# A nanobody against a Nocardia helix-turn-helix domain

The target is a Cro/C1-type helix-turn-helix DNA-binding domain-containing protein from Nocardia, possibly represented here by a single domain. The binder was a nanobody of 118 residues, numbered sequentially along its chain and not by an antibody convention. All structures and binding outcomes described here were computed, and none was measured.

Target sequence: MVLRMDHLDEMVAKRVQHVLAKRGVALNDLVKHTGMPAAVLRRRLAAQGSFTLCELARIAAFAGCRTAELIPQTGRR

Starting nanobody: QVQLVESGGGLVQPGGSLRLSCVASGFTVSSSAMNWFRQAPGKEREFVAGVIAGSDITYYADSVKGRFTVSRDDAKNTVYLQMNSLKPEDTGVYYCKRDRFRSPFGLWGQGTQVTVSS

In silico complex, binder last:
């Protein structure tokens, strides 16, 4: 399966949204702890630009999950 | 006392619409992640839609995107789930859940039955 870059951004954004919603992470707290301005974070969550690996790692660390949970997986097992 | 009470479920034909309400007591809905789940008989509860805490950002499961809309009325301390173009596979008990950061247990409502039958 061949993924376009904007489709990958959508898959990542959905995973981040899911973690934030399911774990009850408040957006303002995420802004403070990741250093991402609110406007930038909202654009990333709308798939209007790609999260960097560093940004995903900071989100995962704060939310208490592994960075790999935020990245679409194409592996087996 | 903290609780969630769902209402608005019922029997509806395929293609119909329902609006579910989740009234919260003991906390402000805008300050918490508010999520809708559903459970068909014999199946696990599955995520349907939600609102990220401290924001107006909504998120939907792929199976309901474009058909369901979650919204929040802060004055009534209520979260809604507008369900349009209902299908038989949408049948189940719909639950409202509050999720809080670093809490291992969310607060669940009692659920409201939605039945879509042809």
């Amino acid at each position: 399966m061949v993924l376009r870059m904007d489709h990958l951004d959508e898959m990542v954004a959905k995973r981040v949204q899911h973690v934030l919603a399911k774990r009850g992470v408040a957006l303002n707290d995420l802004v403070k702890h990741t250093g991402m301005p609110a406007a930038v974070l909202r654009r990333r969550l709308a798939a209007q630009g790609s999260f960097t690996l560093c940004e995903l790692a900071r989100i995962a660390a704060f939310a208490g999950c592994r960075t790999a949970e935020l990245i679409p997986q194409t592996g087996r097992r | 006392q903290v609780q969630l009470v769902e209402s608005g479920g019922g029997l509806v034909q395929p293609g119909g619409s329902l609006r579910l309400s989740c009234v919260a007591s003991g906390f402000t809905v805008s300050s918490s992640a508010m999520n809708w789940f559903r459970q068909a008989p014999g199946k696990e509860r599955e995520f349907v839609a939600g609102v990220i805490a401290g924001s107006d950002i909504t998120y939907y499961a792929d199976s309901v995107k474009g058909r369901f809309t979650v919204s929040r009325d802060d004055a009534k301390n209520t979260v809604y789930l507008q369900m349009n173009s209902l299908k038989p596979e949408d049948t189940g008990v719909y639950y409202c859940k509050r999720d809080r950061f670093r809490s291992p247990f969310g607060l669940w409502g009692q659920g409201t039955q939605v039945t879509v039958s042809s």

The site comprised a helical face running from K14 to R23, the following loop and L27, and nearby F62 and A63. The nanobody's CDR2 lay along the helix and reached L27, while CDR3 met the helix end and F62. Binder N35, in CDR1, hydrogen-bonded to the backbone of target A21, and framework D62 formed a salt bridge with target K14.

Each mutant was compared with its parent, the best design up to that point. Mutated positions always belong to the binder.

## R100D + F101K

In CDR3, R100 grazed target R23 and G24. F101 made backbone hydrogen bonds with both and rested against target V25, F62 and A63.

This variant was predicted to be a weaker binder than its parent. It had no reliable pose. A charged lysine probably suited the nonpolar patch poorly, although the charge reversal beside it may have contributed.

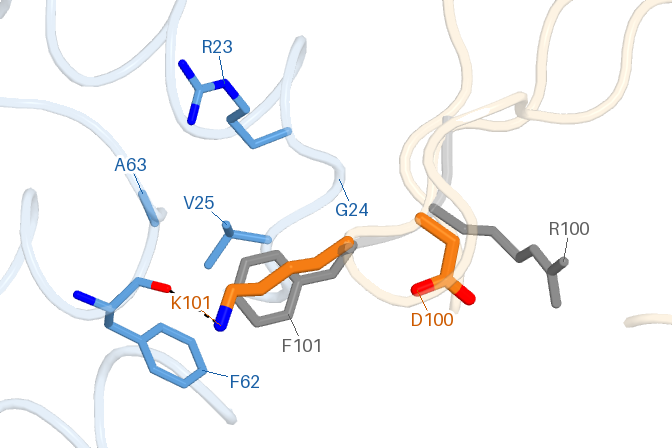
R100D + F101K near target R23, V25 and F62, with old side chains gray, new ones orange and target residues blue. These views use one predicted model apiece and draw its polar contacts as dashes; only those that persist from model to model count as bonds in the text.

## N35M + I57M

N35 supplied the hydrogen bond to the backbone of target A21, and I57, in CDR2, lay against target L27.

The mutations appeared to leave predicted affinity much lower. No convincing complex emerged. Methionine cannot replace an amide as a hydrogen-bond donor, a plausible cause that could not be separated from the change at 57.

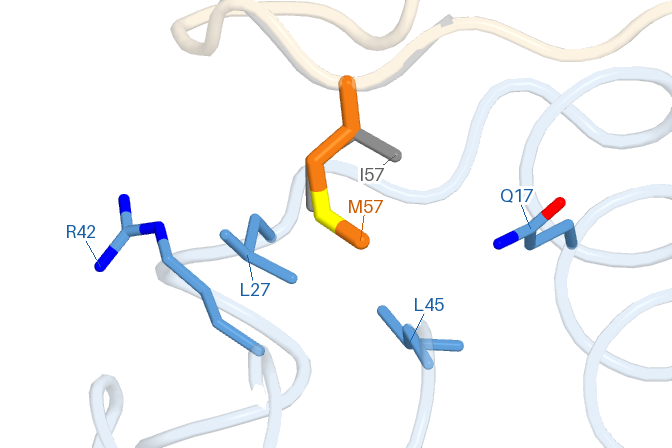
I57M, overlaid on the parent's pose, with target Q17, L27, R42 and L45.

## I52V + A53G + S55T

Within CDR2, I52 packed against target Q17, L20 and A21. A53 touched target A26 and made a backbone hydrogen bond with L27, which S55 also contacted.

In the model, this mutant was worse at binding the target. Its placement was uncertain. Trimming both 52 and 53 may have removed useful nonpolar surface, while glycine could have loosened the hydrogen-bonded backbone.

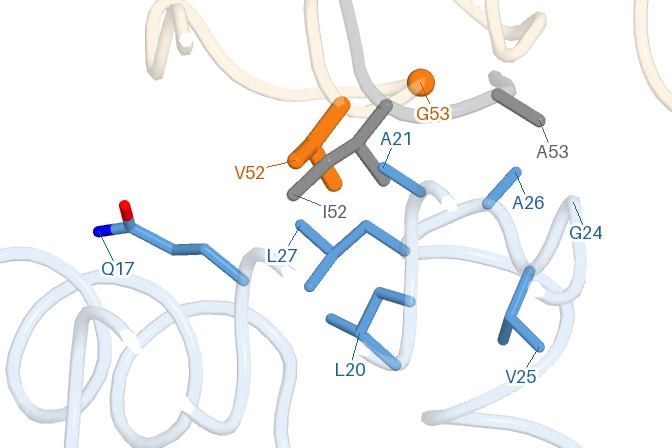
I52V + A53G beside target Q17, L20, A21, A26 and L27.

## I52T + R100L

I52 sat on the helical face at target Q17, L20 and A21, whereas R100 only brushed target R23 and G24.

Following these mutations, predicted binding was greatly reduced, and no dependable pose was found. Threonine keeps isoleucine's branching but is smaller and polar, so it probably covered L20 and A21 less well. R100L remained a possible contributor.

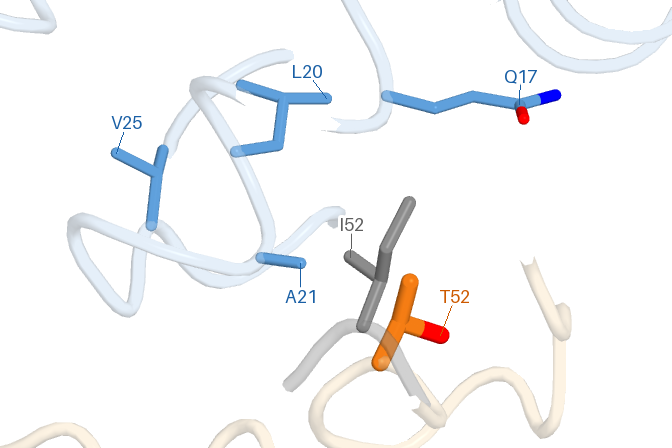
I52T, overlaid on the parent's pose, with target Q17, L20, A21 and V25.

## A53L + D99E + P104G

A53 met target A26 and the L27 backbone. In CDR3, D99 lay against target K22, and P104 had no lasting target contact.

With these mutations, the nanobody was expected to bind more strongly, and the mutant became the parent. L53 and E99 kept their predecessors' partners, while G104 stayed off the target. Binder F47 gained contact with target H18, and binder R102 with target F62, though F101 lost its backbone bond to G24. Leucine may have covered A26 more fully, and the longer acid may have reached K22 more comfortably, but no single mutation could be credited.

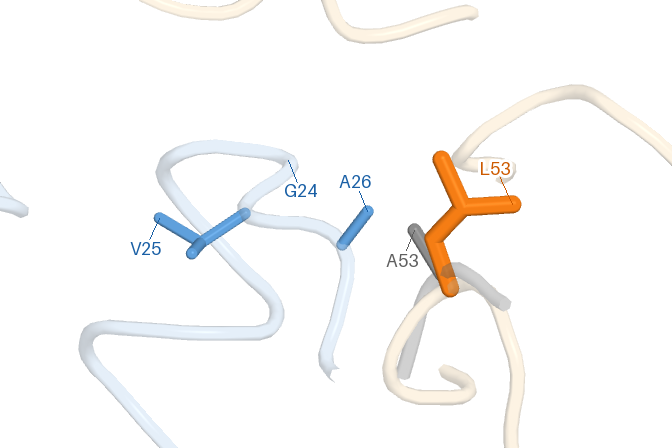
A53L beside target G24, V25 and A26.

## I52L + L53F + Y59M

I52 now touched target L27 as well as Q17, L20 and A21. L53 adjoined target A26 and L27, and Y59, in CDR2, covered target K14, Q17 and H18.

This variant was a far weaker binder in the prediction. It lacked a credible pose. All three replacements were hydrophobic, which suggested that CDR2 needed particular shapes as well as nonpolar surface.

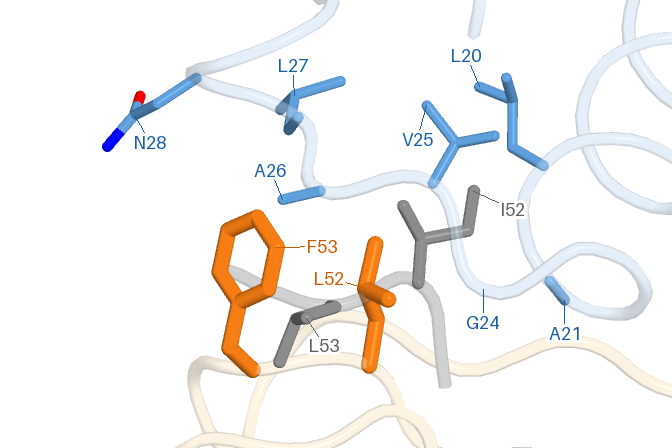
I52L + L53F, overlaid on the parent's pose, with target L20, A21, A26 and L27.

## Y59H + F105P

Y59 rested on target K14, Q17 and H18. F105, in CDR3, made no persistent contact with the target.

The pair appeared to leave computed affinity much higher, and both mutations were carried forward. H59 retained the packing and added hydrogen bonds to Q17 and H18. The compact imidazole, whose nitrogens can donate or accept such bonds, probably suited this polar surface. Binder F101 also gained packing against target R23 and G24. P105 did not engage the target, but it may have helped by shaping the loop.

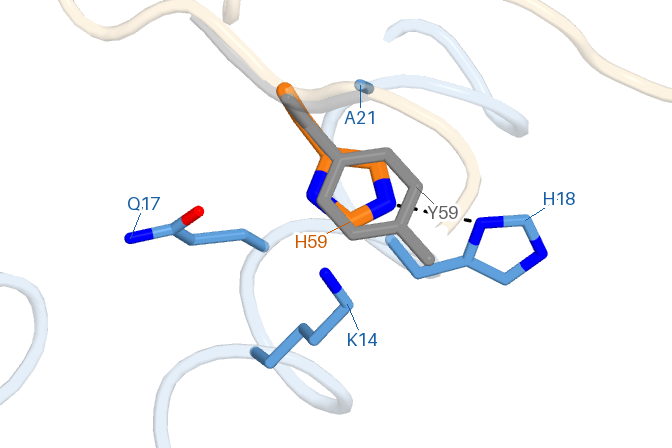
Y59H against target K14, Q17, H18 and A21.

## L53A + H59Y

These mutations restored two starting residues. L53 had contacted target A26 and the L27 backbone, and H59 had hydrogen-bonded to target Q17 and H18.

The model made this mutant much worse at binding. A53 kept the same partners, and Y59 bonded to H18 but not Q17. Binder I52 lost target L27 and I57 lost target L45, although R102 gained backbone bonds. Since P105 was still present, the advantage of the parent evidently depended on L53, H59 or both.

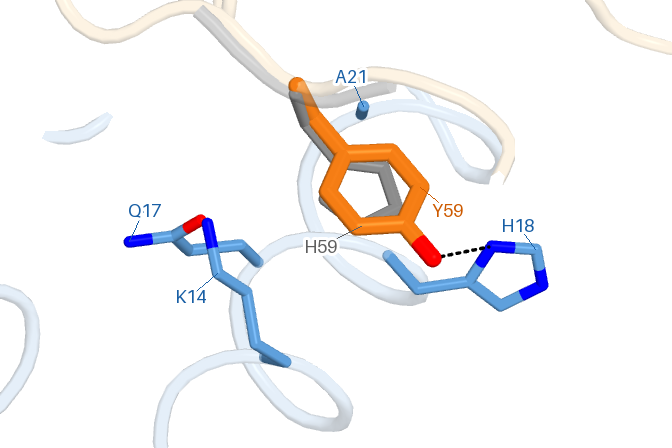
H59Y against target K14, Q17, H18 and A21.

## I52H + F101Y

I52 packed on target Q17, L20, A21 and L27, and F101 spanned target R23 to V25, F62 and A63.

After these changes, modelled binding fell sharply, with no trustworthy pose. Each introduced a polar group into a largely nonpolar contact, where shedding water may have gone uncompensated.

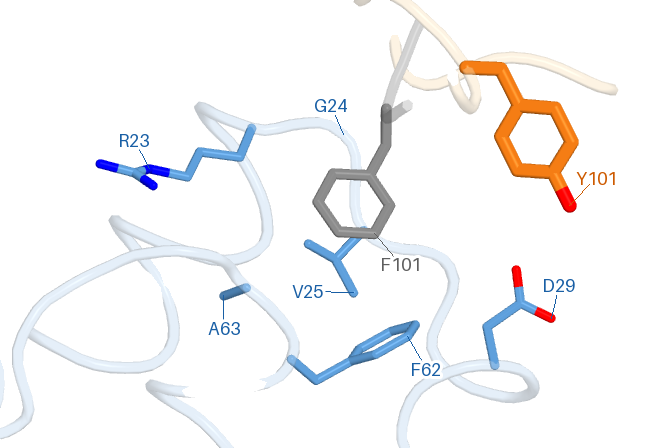
F101Y, overlaid on the parent's pose, with target R23, V25, D29, F62 and A63.

## L53R + I57Q + E99Y

L53 lay by target A26 and L27, I57 touched target Q17 and L45, and E99 met target K22 and G24.

So altered, the nanobody was expected to bind far less strongly. The complex could not be placed with confidence. Two aliphatic side chains had become polar and an acid beside a lysine had gone, and any of these losses might have been responsible.

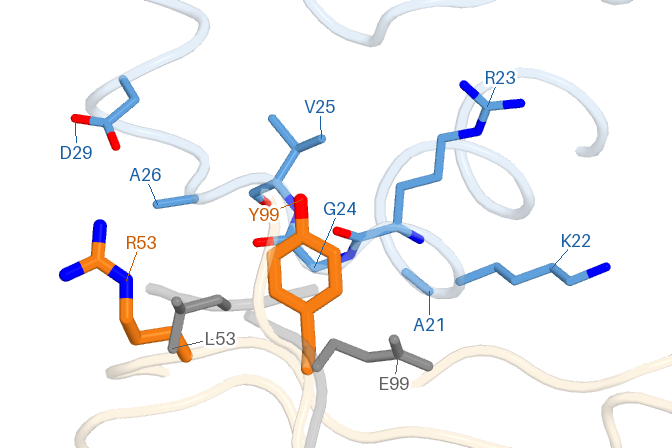
L53R + E99Y, overlaid on the parent's pose, with target K22, G24, A26 and D29.

## I52F + L53G + F101T

I52 and L53 together covered the target from Q17 to L27, while F101 occupied the patch around target V25 and F62.

This mutant was computed to be a much weaker binder than its parent, and its pose was unresolved. A ring at 52 may have crowded the helix, while glycine and threonine offered little to replace the lost packing.

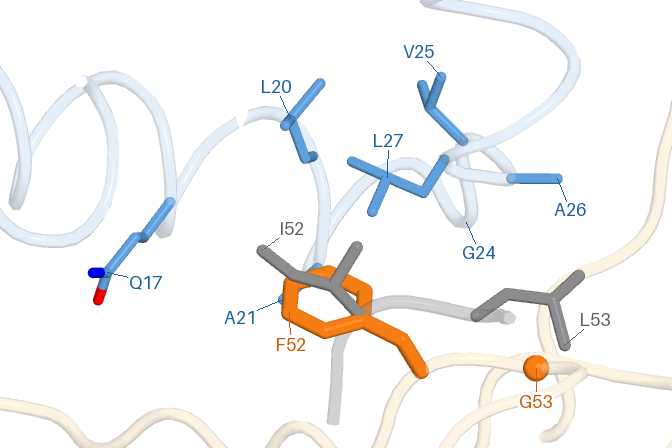
I52F + L53G beside target Q17, L20, A21, A26 and L27.

## L53A + D56E + R102S

L53 contacted target A26 and L27, and D56, in CDR2, barely reached target R42. R102 packed on target F62 and hydrogen-bonded to its backbone.

Predicted affinity seemed much lower. A53 preserved the local contacts, but neither E56 nor S102 held the target steadily, and binder I52 lost target L27. Serine was probably too short to do arginine's work, although the other mutations shared the suspicion.

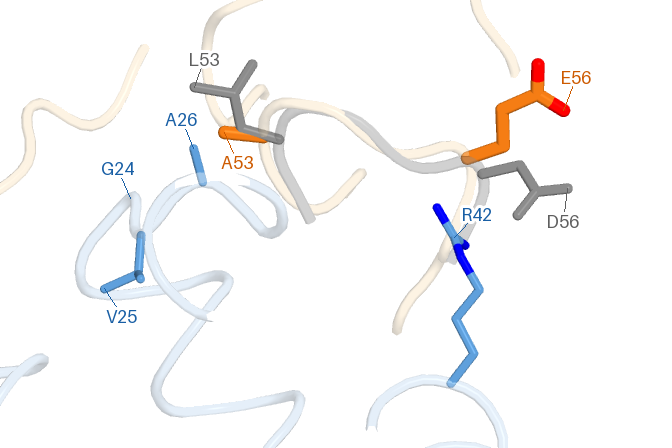
L53A + D56E with target G24, V25, A26 and R42.

## D56Y + F101I

D56 lay at the fringe of the interface near target R42. F101 pressed against target R23 to V25, F62 and A63.

In the model, the mutant bound far worse and had no well-defined pose. Isoleucine preserved hydrophobicity, hinting that the flat phenyl ring mattered at 101. Replacing an acid near R42 with a bulky ring could also have hurt.

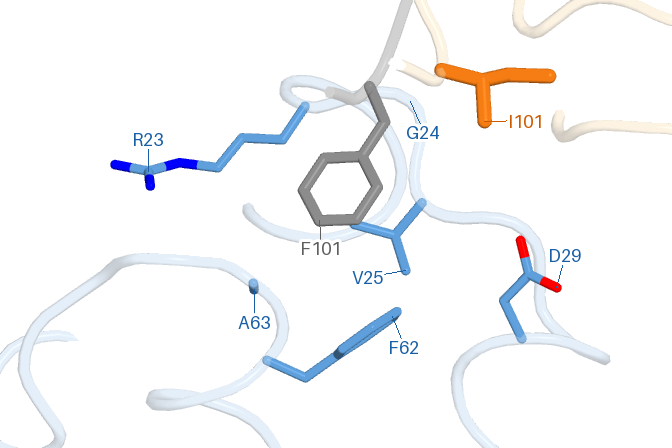
F101I, overlaid on the parent's pose, with target R23, V25, F62 and A63.

## I52Y + T58E

I52 contacted target Q17, L20, A21 and L27, whereas T58, also in CDR2, only skimmed Q17.

Following these mutations, computed binding was greatly diminished. No reliable arrangement was obtained. Tyrosine was the likelier cause, since every replacement of I52 had accompanied a loss and a large ring could obstruct the close approach to A21.

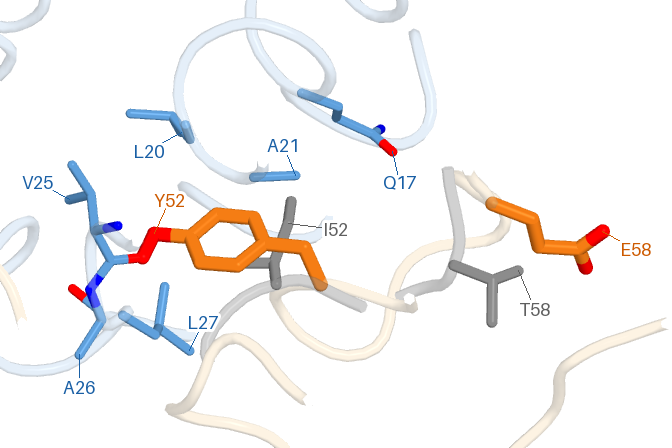
I52Y + T58E near target Q17, L20, A21 and L27.

## I57L + H59F

I57 touched target Q17 and L45. H59 packed on target K14, Q17 and H18 and hydrogen-bonded to the latter two.

With this pair, the nanobody was expected to bind much less strongly. F59 kept the packing but made no hydrogen bonds, and L57 retained only L45. Binder F47 also lost target K22, and I52 lost L27. The result supported a need for polar ring atoms at 59, without isolating it.

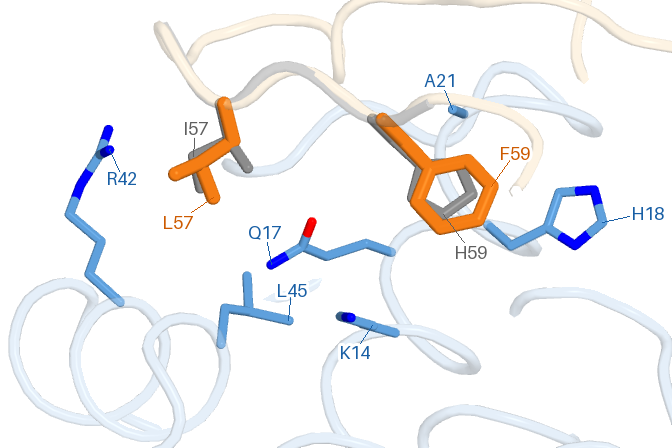
I57L + H59F with target K14, Q17, H18 and L45.

## L53A + F101S + R102Y

L53 met target A26 and L27. F101 and R102 both packed on target F62, with R102 also bonding to its backbone.

This variant was predicted to be a far weaker binder, and it adopted no convincing pose. Serine removed the ring at 101 and tyrosine the guanidinium at 102, which probably undid CDR3's hold while the smaller residue at 53 reduced CDR2's.

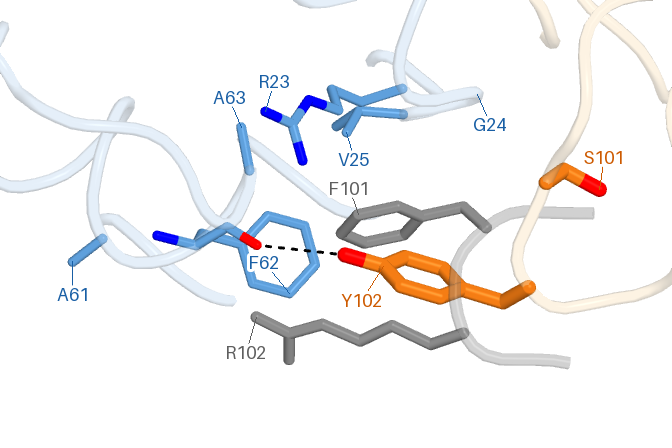
F101S + R102Y near target R23, V25, A61, F62 and A63.

## L53I + D56E

L53 rested on target A26 and shared a backbone hydrogen bond with L27. D56 made marginal contact with target R42.

These conservative mutations appeared to leave modelled affinity much lower. I53 kept its contacts and added G24, while E56 remained marginal. Binder A33 and E99 lost target G24 and I52 lost L27, though R102 gained contacts. Branching nearer the backbone at 53 may have shifted the fit, but the contacts did not explain so large a loss.

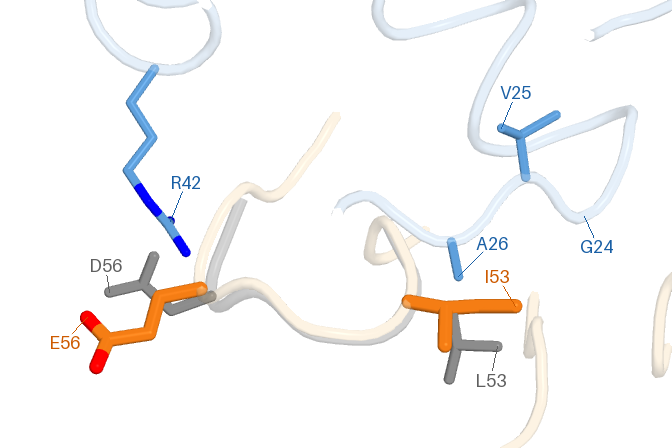
L53I + D56E with target G24, V25, A26 and R42.

## T58E + S103G

T58 grazed target Q17, and S103, in CDR3, had no steady partner on the target.

In the model, this mutant was better at binding, and both mutations were retained. E58 still only grazed Q17, and G103 lightly touched target K22 and R23. Binder R102 gained hydrogen bonds to R23 and S55 regained target L27, while I52 lost L27 and I57 lost Q17 and L45. Glycine may have let CDR3 settle against the helix end, and glutamate may have complemented the basic surface. The tolerance of E58 here also pointed to I52Y as the earlier liability.

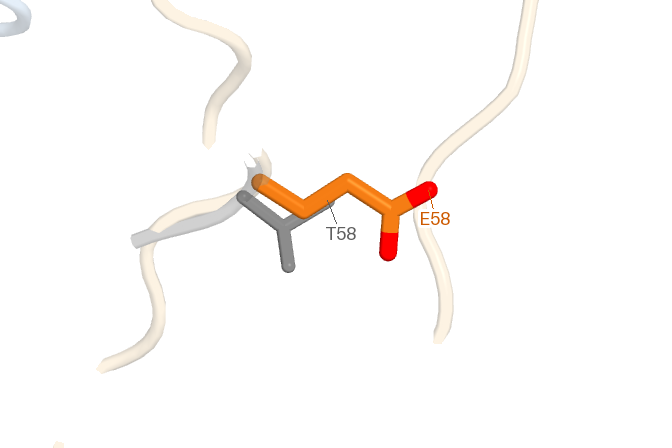
T58E, with no target residue close enough to be drawn.

## The resulting design

The best design overall was this last mutant, which differed from the start by A53L + T58E + Y59H + D99E + S103G + P104G + F105P.

Final sequence: QVQLVESGGGLVQPGGSLRLSCVASGFTVSSSAMNWFRQAPGKEREFVAGVILGSDIEHYADSVKGRFTVSRDDAKNTVYLQMNSLKPEDTGVYYCKRERFRGGPGLWGQGTQVTVSS

It was predicted to bind far better than the starting nanobody, with a confidently modelled interface that included a salt bridge between binder D56 and target R42.

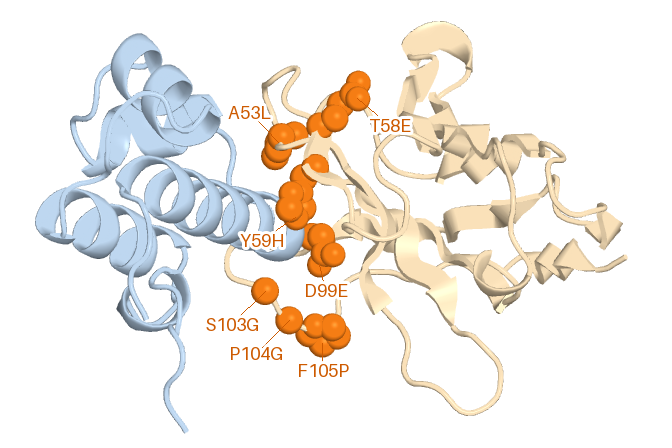
The final complex, with the target pale blue, the binder pale orange and side chains that differ from the start as orange spheres.

## What this target wants from a binder

The predictions favored a close nonpolar fit with well-placed polar partners around it. Because mutations came in groups, each individual preference remained an inference.

In CDR2, they favored isoleucine at 52 against target L20 and A21, and leucine at 53 over target A26, with its backbone bonded to L27. Histidine at 59 provided both packing and hydrogen bonds to target Q17 and H18. In CDR3, they favored phenylalanine at 101 on target V25 and F62, and arginine at 102 bonding to target R23 and the F62 backbone. Glycines at 103 and 104 and proline at 105 accompanied gains, perhaps through loop shape.

The favored design also kept binder N35 bonded to target A21, framework F37 and F47 against target K22, and acids at binder 56, 62 and 99 facing target R42, K14 and K22, respectively.

The predictions argued against replacing I52 or F101, even with close relatives, and against removing the hydrogen-bonding groups at 35, 59 and 102. Neither extra bulk nor similar hydrophobicity was a dependable substitute for the fitting shape.